The target is a DUF2489 domain-containing protein from Micrococcales, or possibly one domain of it. Its binding site is a helical surface where nonpolar side chains lie beside several acidic ones, and the binder is a 72-residue minibinder. All structures and changes in binding described here come from computation, not experiment.

Target sequence: MDIETIRLSLGAFLTSPGAGVLGLIGAALLTYVGVDKRLRAERRLALDARAATRAQDSENDARERWQLLFTFLWDNQEDLGATSVLHGLGVLRELATTSQQLGMLEVLTLAVLEDAEEELAR

Starting binder: SRKEIILRGVESFREPAKESPISEEDRKTVDAFLDEIEEAAKNGNEKDQKEIIKYMRKNMKPVMKILFGANQ

The two are predicted to dock like this:
């Protein structure tokens, strides 16, 4: 099929009553695909945003619980005794997720161990 | 080493102070306390470092309330 035949067929197609119907169907399909792609993209973005929000909220909640346990342990350390405090610090270390949390535990563990060493040396 | 542990600990406590919505007065209190501990760790000998750890343990409760326990 040569170029002249293709051009004439395209011209006849565009001027026929069937071309109008096929054109409308074609436009509807292209519109539907474009709308569907936008809806899928928007739905995916919404799901991603909610997942990120839930992950950040969960991380914030875990950090707050860690900090509450940490301050509770510190507030009650004299009543609990060194062994219980060291166990509590161990639990907090297992729950720790940041270098900041580990740094705070490190200095407190040192302080508790040095007090215990002084008591044993008496 | 004890110096390094103290300095890492001090820096670890400064991050909550930056992120917490605390008053300027409370921030100054926390920073002054941490600055005192940091100074002793950097410029002190081993005895000074042991004493500052005892000081920190004894006096950290108000700072903990400021940083972590909003109305504790």
């Amino acid at each position: 099929m040569d170029i002249e035949t293709i051009r004439l067929s395209l011209g006849a197609f565009l001027t026929s009553p069937g071309a109008g119907v096929l054109g409308l169907i074609g436009a509807a399909l292209l519109t539907y695909v474009g709308v569907d792609k936008r809806l899928r993209a928007e739905r995916r973005l919404a799901l991603d945003a909610r997942a990120a929000t839930r992950a950040q909220d969960s991380e914030n909640d875990a950090r707050e619980r860690w900090q509450l346990l940490f301050t509770f342990l510190w507030d009650n350390q004299e009543d609990l005794g060194a062994t219980s405090v060291l166990h509590g610090l161990g639990v907090l270390r297992e729950l720790a997720t940041t270098s900041q949390q580990l740094g705070m535990l490190e200095v407190l563990t040192l302080a508790v161990l040095e007090d215990a060493e002084e008591e044993l040396a008496r | 080493s004890r110096k390094e542990i103290i300095l890492r600990g001090v820096e670890s406590f400064r991050e909550p102070a930056k992120e917490s919505p605390i008053s300027e007065e409370d921030r100054k209190t926390v920073d002054a306390f941490l600055d005192e501990i940091e100074e002793a760790a950097k410029n002190g000998n081993e005895k000074d470092q042991k004493e500052i750890i005892k000081y920190m343990r004894k006096n950290m409760k108000p700072v903990m309330k400021i940083l972590f326990g909003a109305n504790q």

The binder's first and third helices meet the site, which spans target residues Gln67 to Val85 and Ser99 to Glu118. Each trial alters the running best, initially the starting design.

What does Ser12Asn do in the binder's first helix? The design ranks lower. Serine rests against target Gln100 and Gly103, whereas the asparagine variant has no reliably predicted binding pose, so there are no new contacts to explain the result. The starting design is retained.

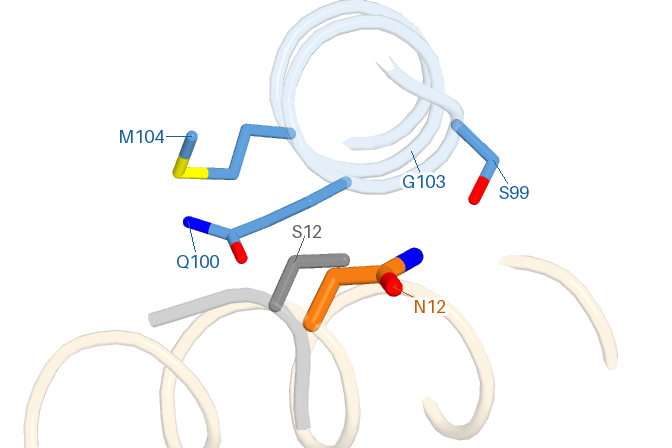
Ser12Asn near target Gln100 and Gly103, with the old side chain gray, the new one orange and target residues blue. In every panel, a dashed line is a polar contact in that particular model; the text counts only contacts that most of the models share.

How does Met64Ile, in the third helix, fare? The modelled interaction gets stronger. Both side chains touch target Phe70, Thr71 and Trp74, although the pose shifts and binder Arg57 leaves target Val112. The stiffer, branched isoleucine may fit this largely aromatic patch better than flexible methionine. This becomes the running best.

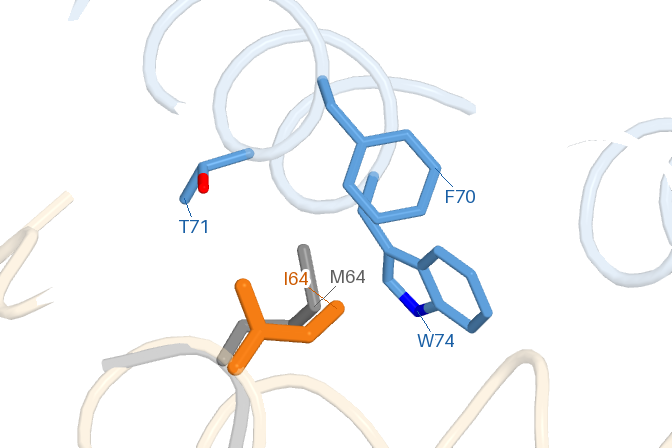
Met64Ile beside target Phe70, Thr71 and Trp74, with the old binder laid onto the new pose.

What follows from Arg2Met + Phe68His? Predicted affinity falls, and the pair is dropped. Methionine keeps arginine's contact with target Leu110 but cannot form its salt bridge to Glu114. Near the end of the third helix, the more polar histidine touches only target Met104, where phenylalanine also reaches Gln67 and Phe70. Either loss could be responsible.

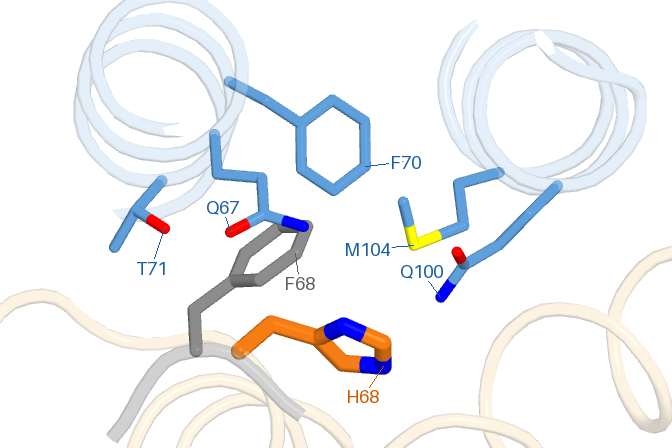
Phe68His with target Gln67, Phe70 and Met104.

Where does Glu19Lys + Glu36Arg + Tyr55Gln + Asn59Gln leave the design? It ranks about level with the running best, which stays. Binder positions 19 and 36 have no persistent target contact before or after. Position 55 gives up target Leu10, while the new Gln59 grazes target Phe13 and Leu22. These peripheral changes, along with gains and losses elsewhere, seem to add up to little.

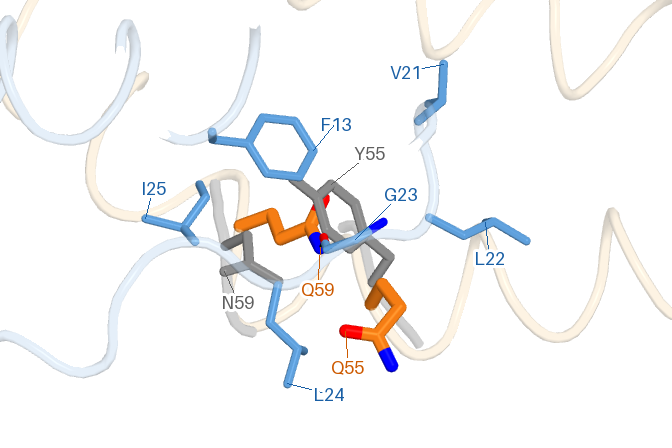
Tyr55Gln + Asn59Gln with target Phe13, Leu22 and neighbors, the old binder laid onto the new pose.

What happens when Ser12Asn is made with Ile64 in place? The replacement is computed to be unfavorable and is not kept. This time there is a pose, somewhat shifted, in which asparagine touches target Gln100 and Gly103 just as serine does. The contacts do not account for the decline.

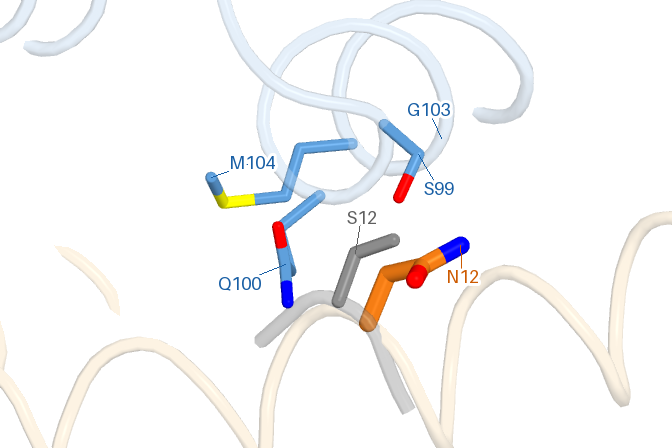
Ser12Asn beside target Ser99, Gln100, Gly103 and Met104.

How does Asp48Trp + Lys54Leu compare? It is inferior by the score and is set aside. Binder position 48 stays clear of the target. Leucine at 54 trades lysine's salt bridge with target Glu118 for contact with Glu114, Asp115 and Glu118. A nonpolar side chain is probably a poor partner for these carboxylates, even though it touches more of them.

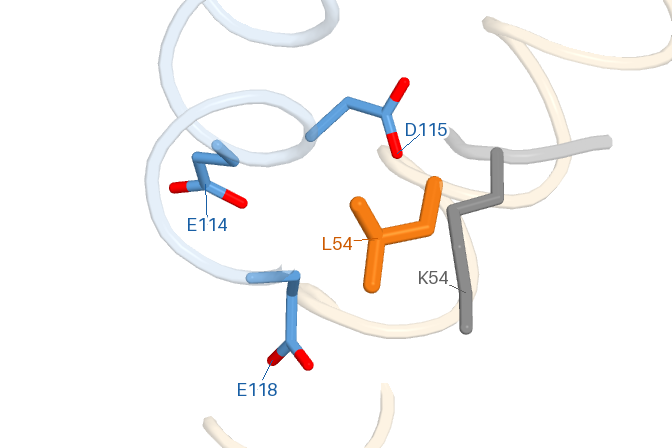
Lys54Leu beside target Glu114, Asp115 and Glu118.

What is the effect of Phe13Val + Ile53Ser? Predicted affinity falls steeply, and no dependable pose emerges. In the running best, which stands, binder Phe13 lies against target Phe70, Trp74 and Met104, and binder Ile53 against target Leu110 and Ala111. Shrinking both presumably strips nonpolar packing from both binding helices, though their shares cannot be separated.

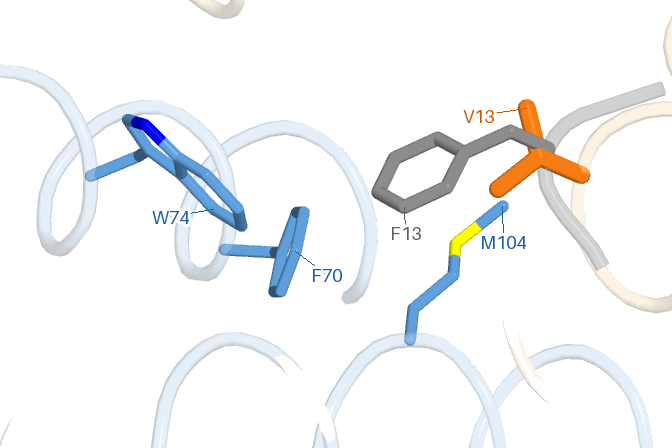
Phe13Val near target Phe70, Trp74 and Met104, with the variant laid onto the earlier pose.

What comes of Arg2Gln + Lys50Glu? The modelled interaction gets weaker, so neither is adopted. Gln2 still touches target Leu110, but offers Glu114 a hydrogen bond in place of a salt bridge. Lys50 only brushes that same glutamate, and Glu50 puts a negative charge close to it. Both changes plausibly worsen the charge match at this acidic edge.

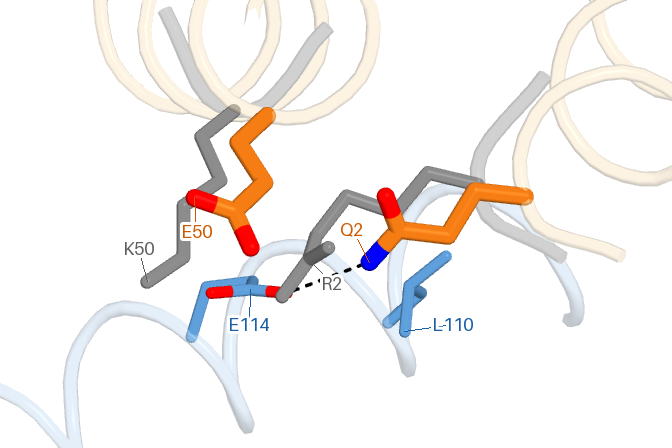
Arg2Gln + Lys50Glu with target Leu110 and Glu114.

What does Ile5Gly do in the first helix? The design ranks far lower and is discarded. Isoleucine nestles against target Glu106, Val107 and Leu110, while glycine makes only glancing contact with Glu106 and Leu110. Lost packing, perhaps with a less stable helix, appears to outweigh a new salt bridge from binder Arg2 to target Glu117.

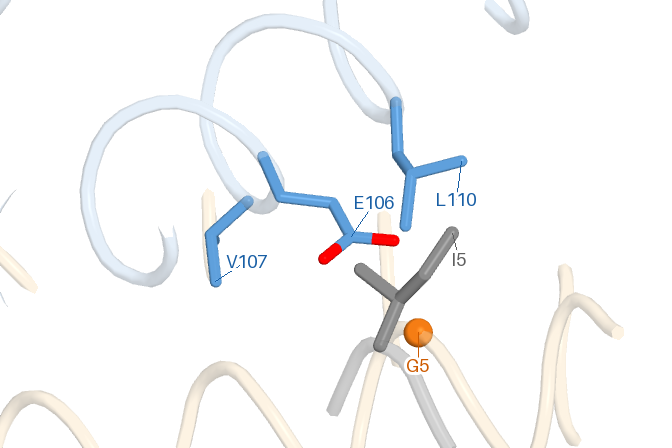
Ile5Gly beside target Glu106, Val107 and Leu110.

How does the binder respond to Asn59Thr? Predicted affinity falls, leaving the running best unchanged. The pose moves, but neither side chain at this third-helix position keeps a contact with the target, so the cause is unclear.

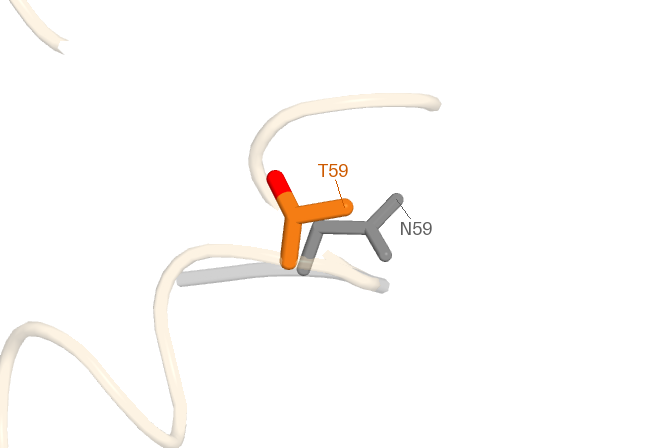
Asn59Thr, with the old binder laid onto the new pose and no target residue near enough to draw.

What about Phe33Glu + Asp48Glu + Ile52Leu + Tyr55Trp? The modelled interaction is essentially unchanged, and the set is not carried forward. Binder Phe33 skims target Leu10 and Tyr55 rests on it, but none of the new side chains holds a target contact. As in the earlier trial at position 55, touching Leu10 looks dispensable.

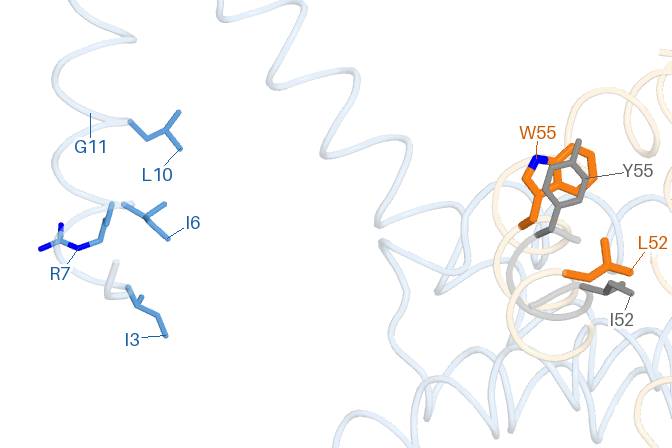
Tyr55Trp + Ile52Leu with target Ile6, Arg7 and Leu10.

How does Glu51Gln + Ile53Lys turn out? It is computed to be strongly unfavorable, with no trustworthy pose, and is rejected. Binder Glu51 has no lasting target contact to lose, whereas Ile53 covers target Leu110 and Ala111. Placing a charge on that nonpolar patch is the likelier cause, though it is not tested alone.

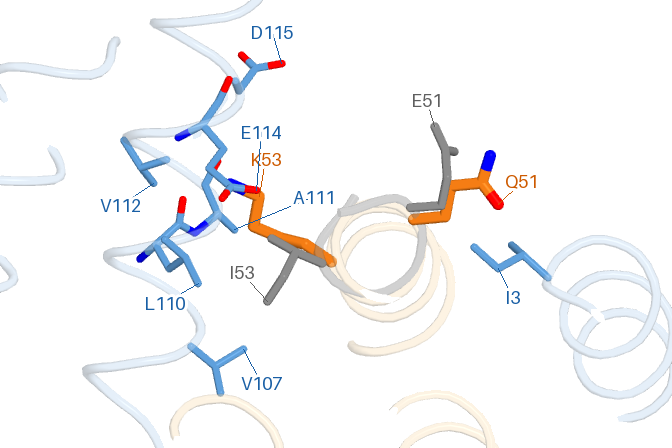
Ile53Lys + Glu51Gln near target Leu110, Ala111 and Glu114, with the variant laid onto the earlier pose.

What does Ile5Val + Pro16Ala bring to the first helix? Predicted affinity rises, making this the running best. Valine, unlike glycine, preserves the packing against target Glu106, Val107 and Leu110. Position 16 moves from target Met104 to Gln100, and binder Glu19 gains a hydrogen bond to Gln100. Removing proline may let the helix settle differently, but neither replacement can be credited alone.

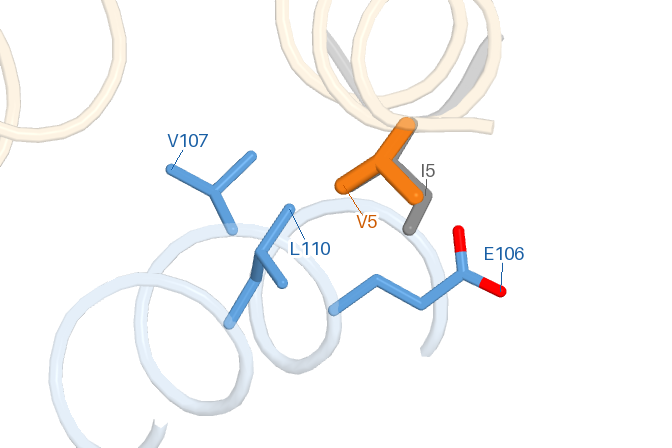
Ile5Val beside target Glu106, Val107 and Leu110.

Where does Ser12Asn + Lys18Glu + Ile53Leu + Lys65Arg stand? It ranks higher, and all four replacements are kept. Arg65 forms a salt bridge with target Asp75, where lysine has no steady contact. Leu53 maintains the packing on target Leu110 and Ala111, and position 18 stays off the interface. Asn12 still touches target Gln100 and Gly103 but loses the hydrogen bond that serine now makes to the Gln100 backbone. The new salt bridge is a plausible source of the gain, and Asn12, twice unfavorable alone, may simply be carried along.

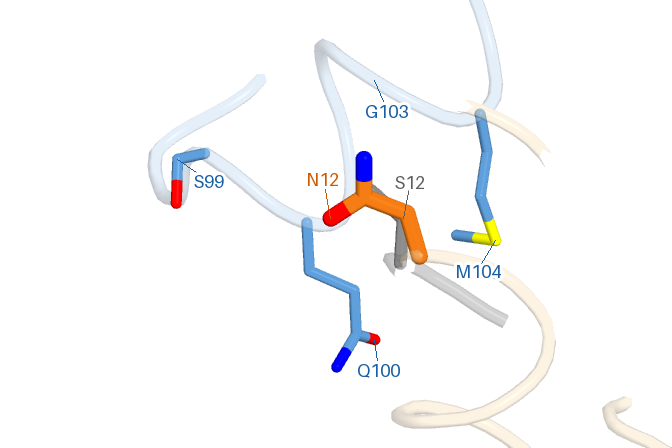
Ser12Asn with target Gln100, Gly103 and Met104.

What results from Arg57Leu + Phe68Met? The modelled interaction gets much weaker, and the running best holds. Binder Arg57 hydrogen-bonds to target Gln77 and forms a salt bridge with Asp115. Leucine touches target Trp74 and Asp115 but supplies none of those bonds. Met68 keeps target Gln67 and Phe70 while losing Met104. The missing polar network probably matters, though the lost aromatic ring may too.

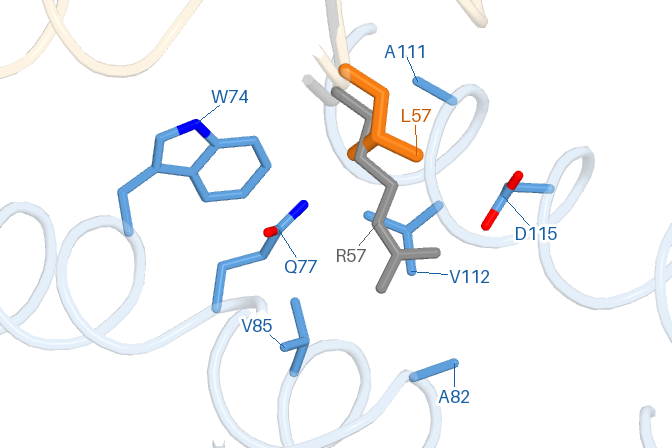
Arg57Leu among target Trp74, Gln77, Val112 and Asp115.

How does Glu11Ser + Glu39Ala + Gln49Leu + Ala70Pro perform? It is superior by the score and becomes the running best. None of these binder positions, including 70 in the terminal loop, holds a target contact before or after. Binder Glu51 no longer sits close to target Glu118, and two negative charges are gone, so reduced repulsion from an acidic site is a possible, indirect explanation.

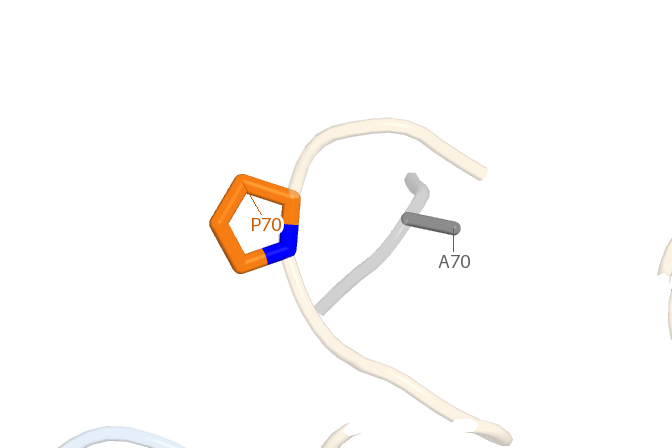
Ala70Pro, with no target residue near enough to draw.

What does Leu53Phe + Arg65Leu do? The design ranks far lower, lacks a credible pose and is not kept. Binder Leu53 fits against target Leu110, Ala111 and Glu114, where phenylalanine may be too bulky. Leucine at 65 also cannot reproduce arginine's salt bridge with target Asp75. Either or both could explain the fall.

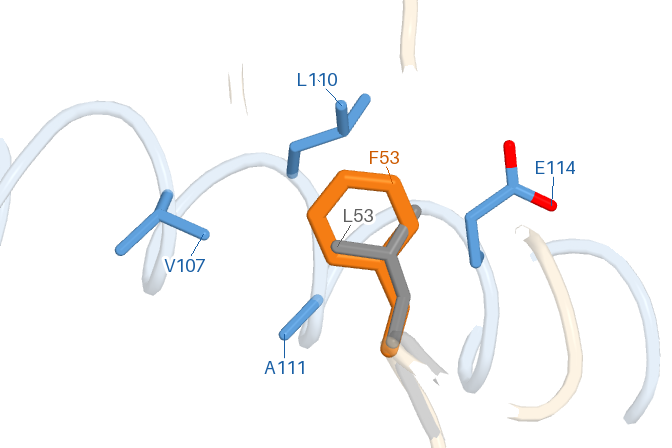
Leu53Phe near target Leu110, Ala111 and Glu114, with the variant laid onto the earlier pose.

The best design overall therefore carries Met64Ile, Ile5Val + Pro16Ala, Ser12Asn + Lys18Glu + Ile53Leu + Lys65Arg, and Glu11Ser + Glu39Ala + Gln49Leu + Ala70Pro. It ranks far higher than the start, and its interface is predicted with confidence.

Final binder: SRKEVILRGVSNFREAAEESPISEEDRKTVDAFLDEIEAAAKNGNEKDLKEILKYMRKNMKPVIRILFGPNQ

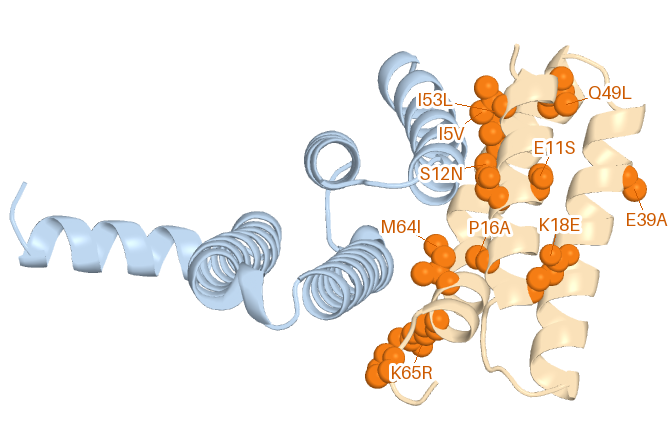
The final complex, with the target pale blue, the binder pale orange and side chains that differ from the start as orange spheres.

Against this target, the predictions favor a nonpolar center bordered by positive charges. Binder position 5 suits valine or isoleucine against target Val107 and Leu110, position 53 suits leucine or isoleucine against Leu110 and Ala111, and position 64 prefers isoleucine to methionine against Phe70 and Trp74. Phenylalanines at binder positions 13 and 68 cover target Met104 and its surroundings. Around them, binder Arg2, Lys54, Arg57 and Arg65 pair with target Glu114, Glu118, Asp115 and Asp75, respectively. Binder Arg8 also pairs with target Glu106, although it is never varied.

The predictions disfavor glycine at binder position 5, threonine at 59 and asparagine at 12 as a lone change. On the less direct evidence of combined replacements, they also argue against serine, lysine or phenylalanine at 53, giving up the phenylalanines at 13 and 68, neutralizing the salt-bridging side chains, and placing a negative charge beside target Glu114.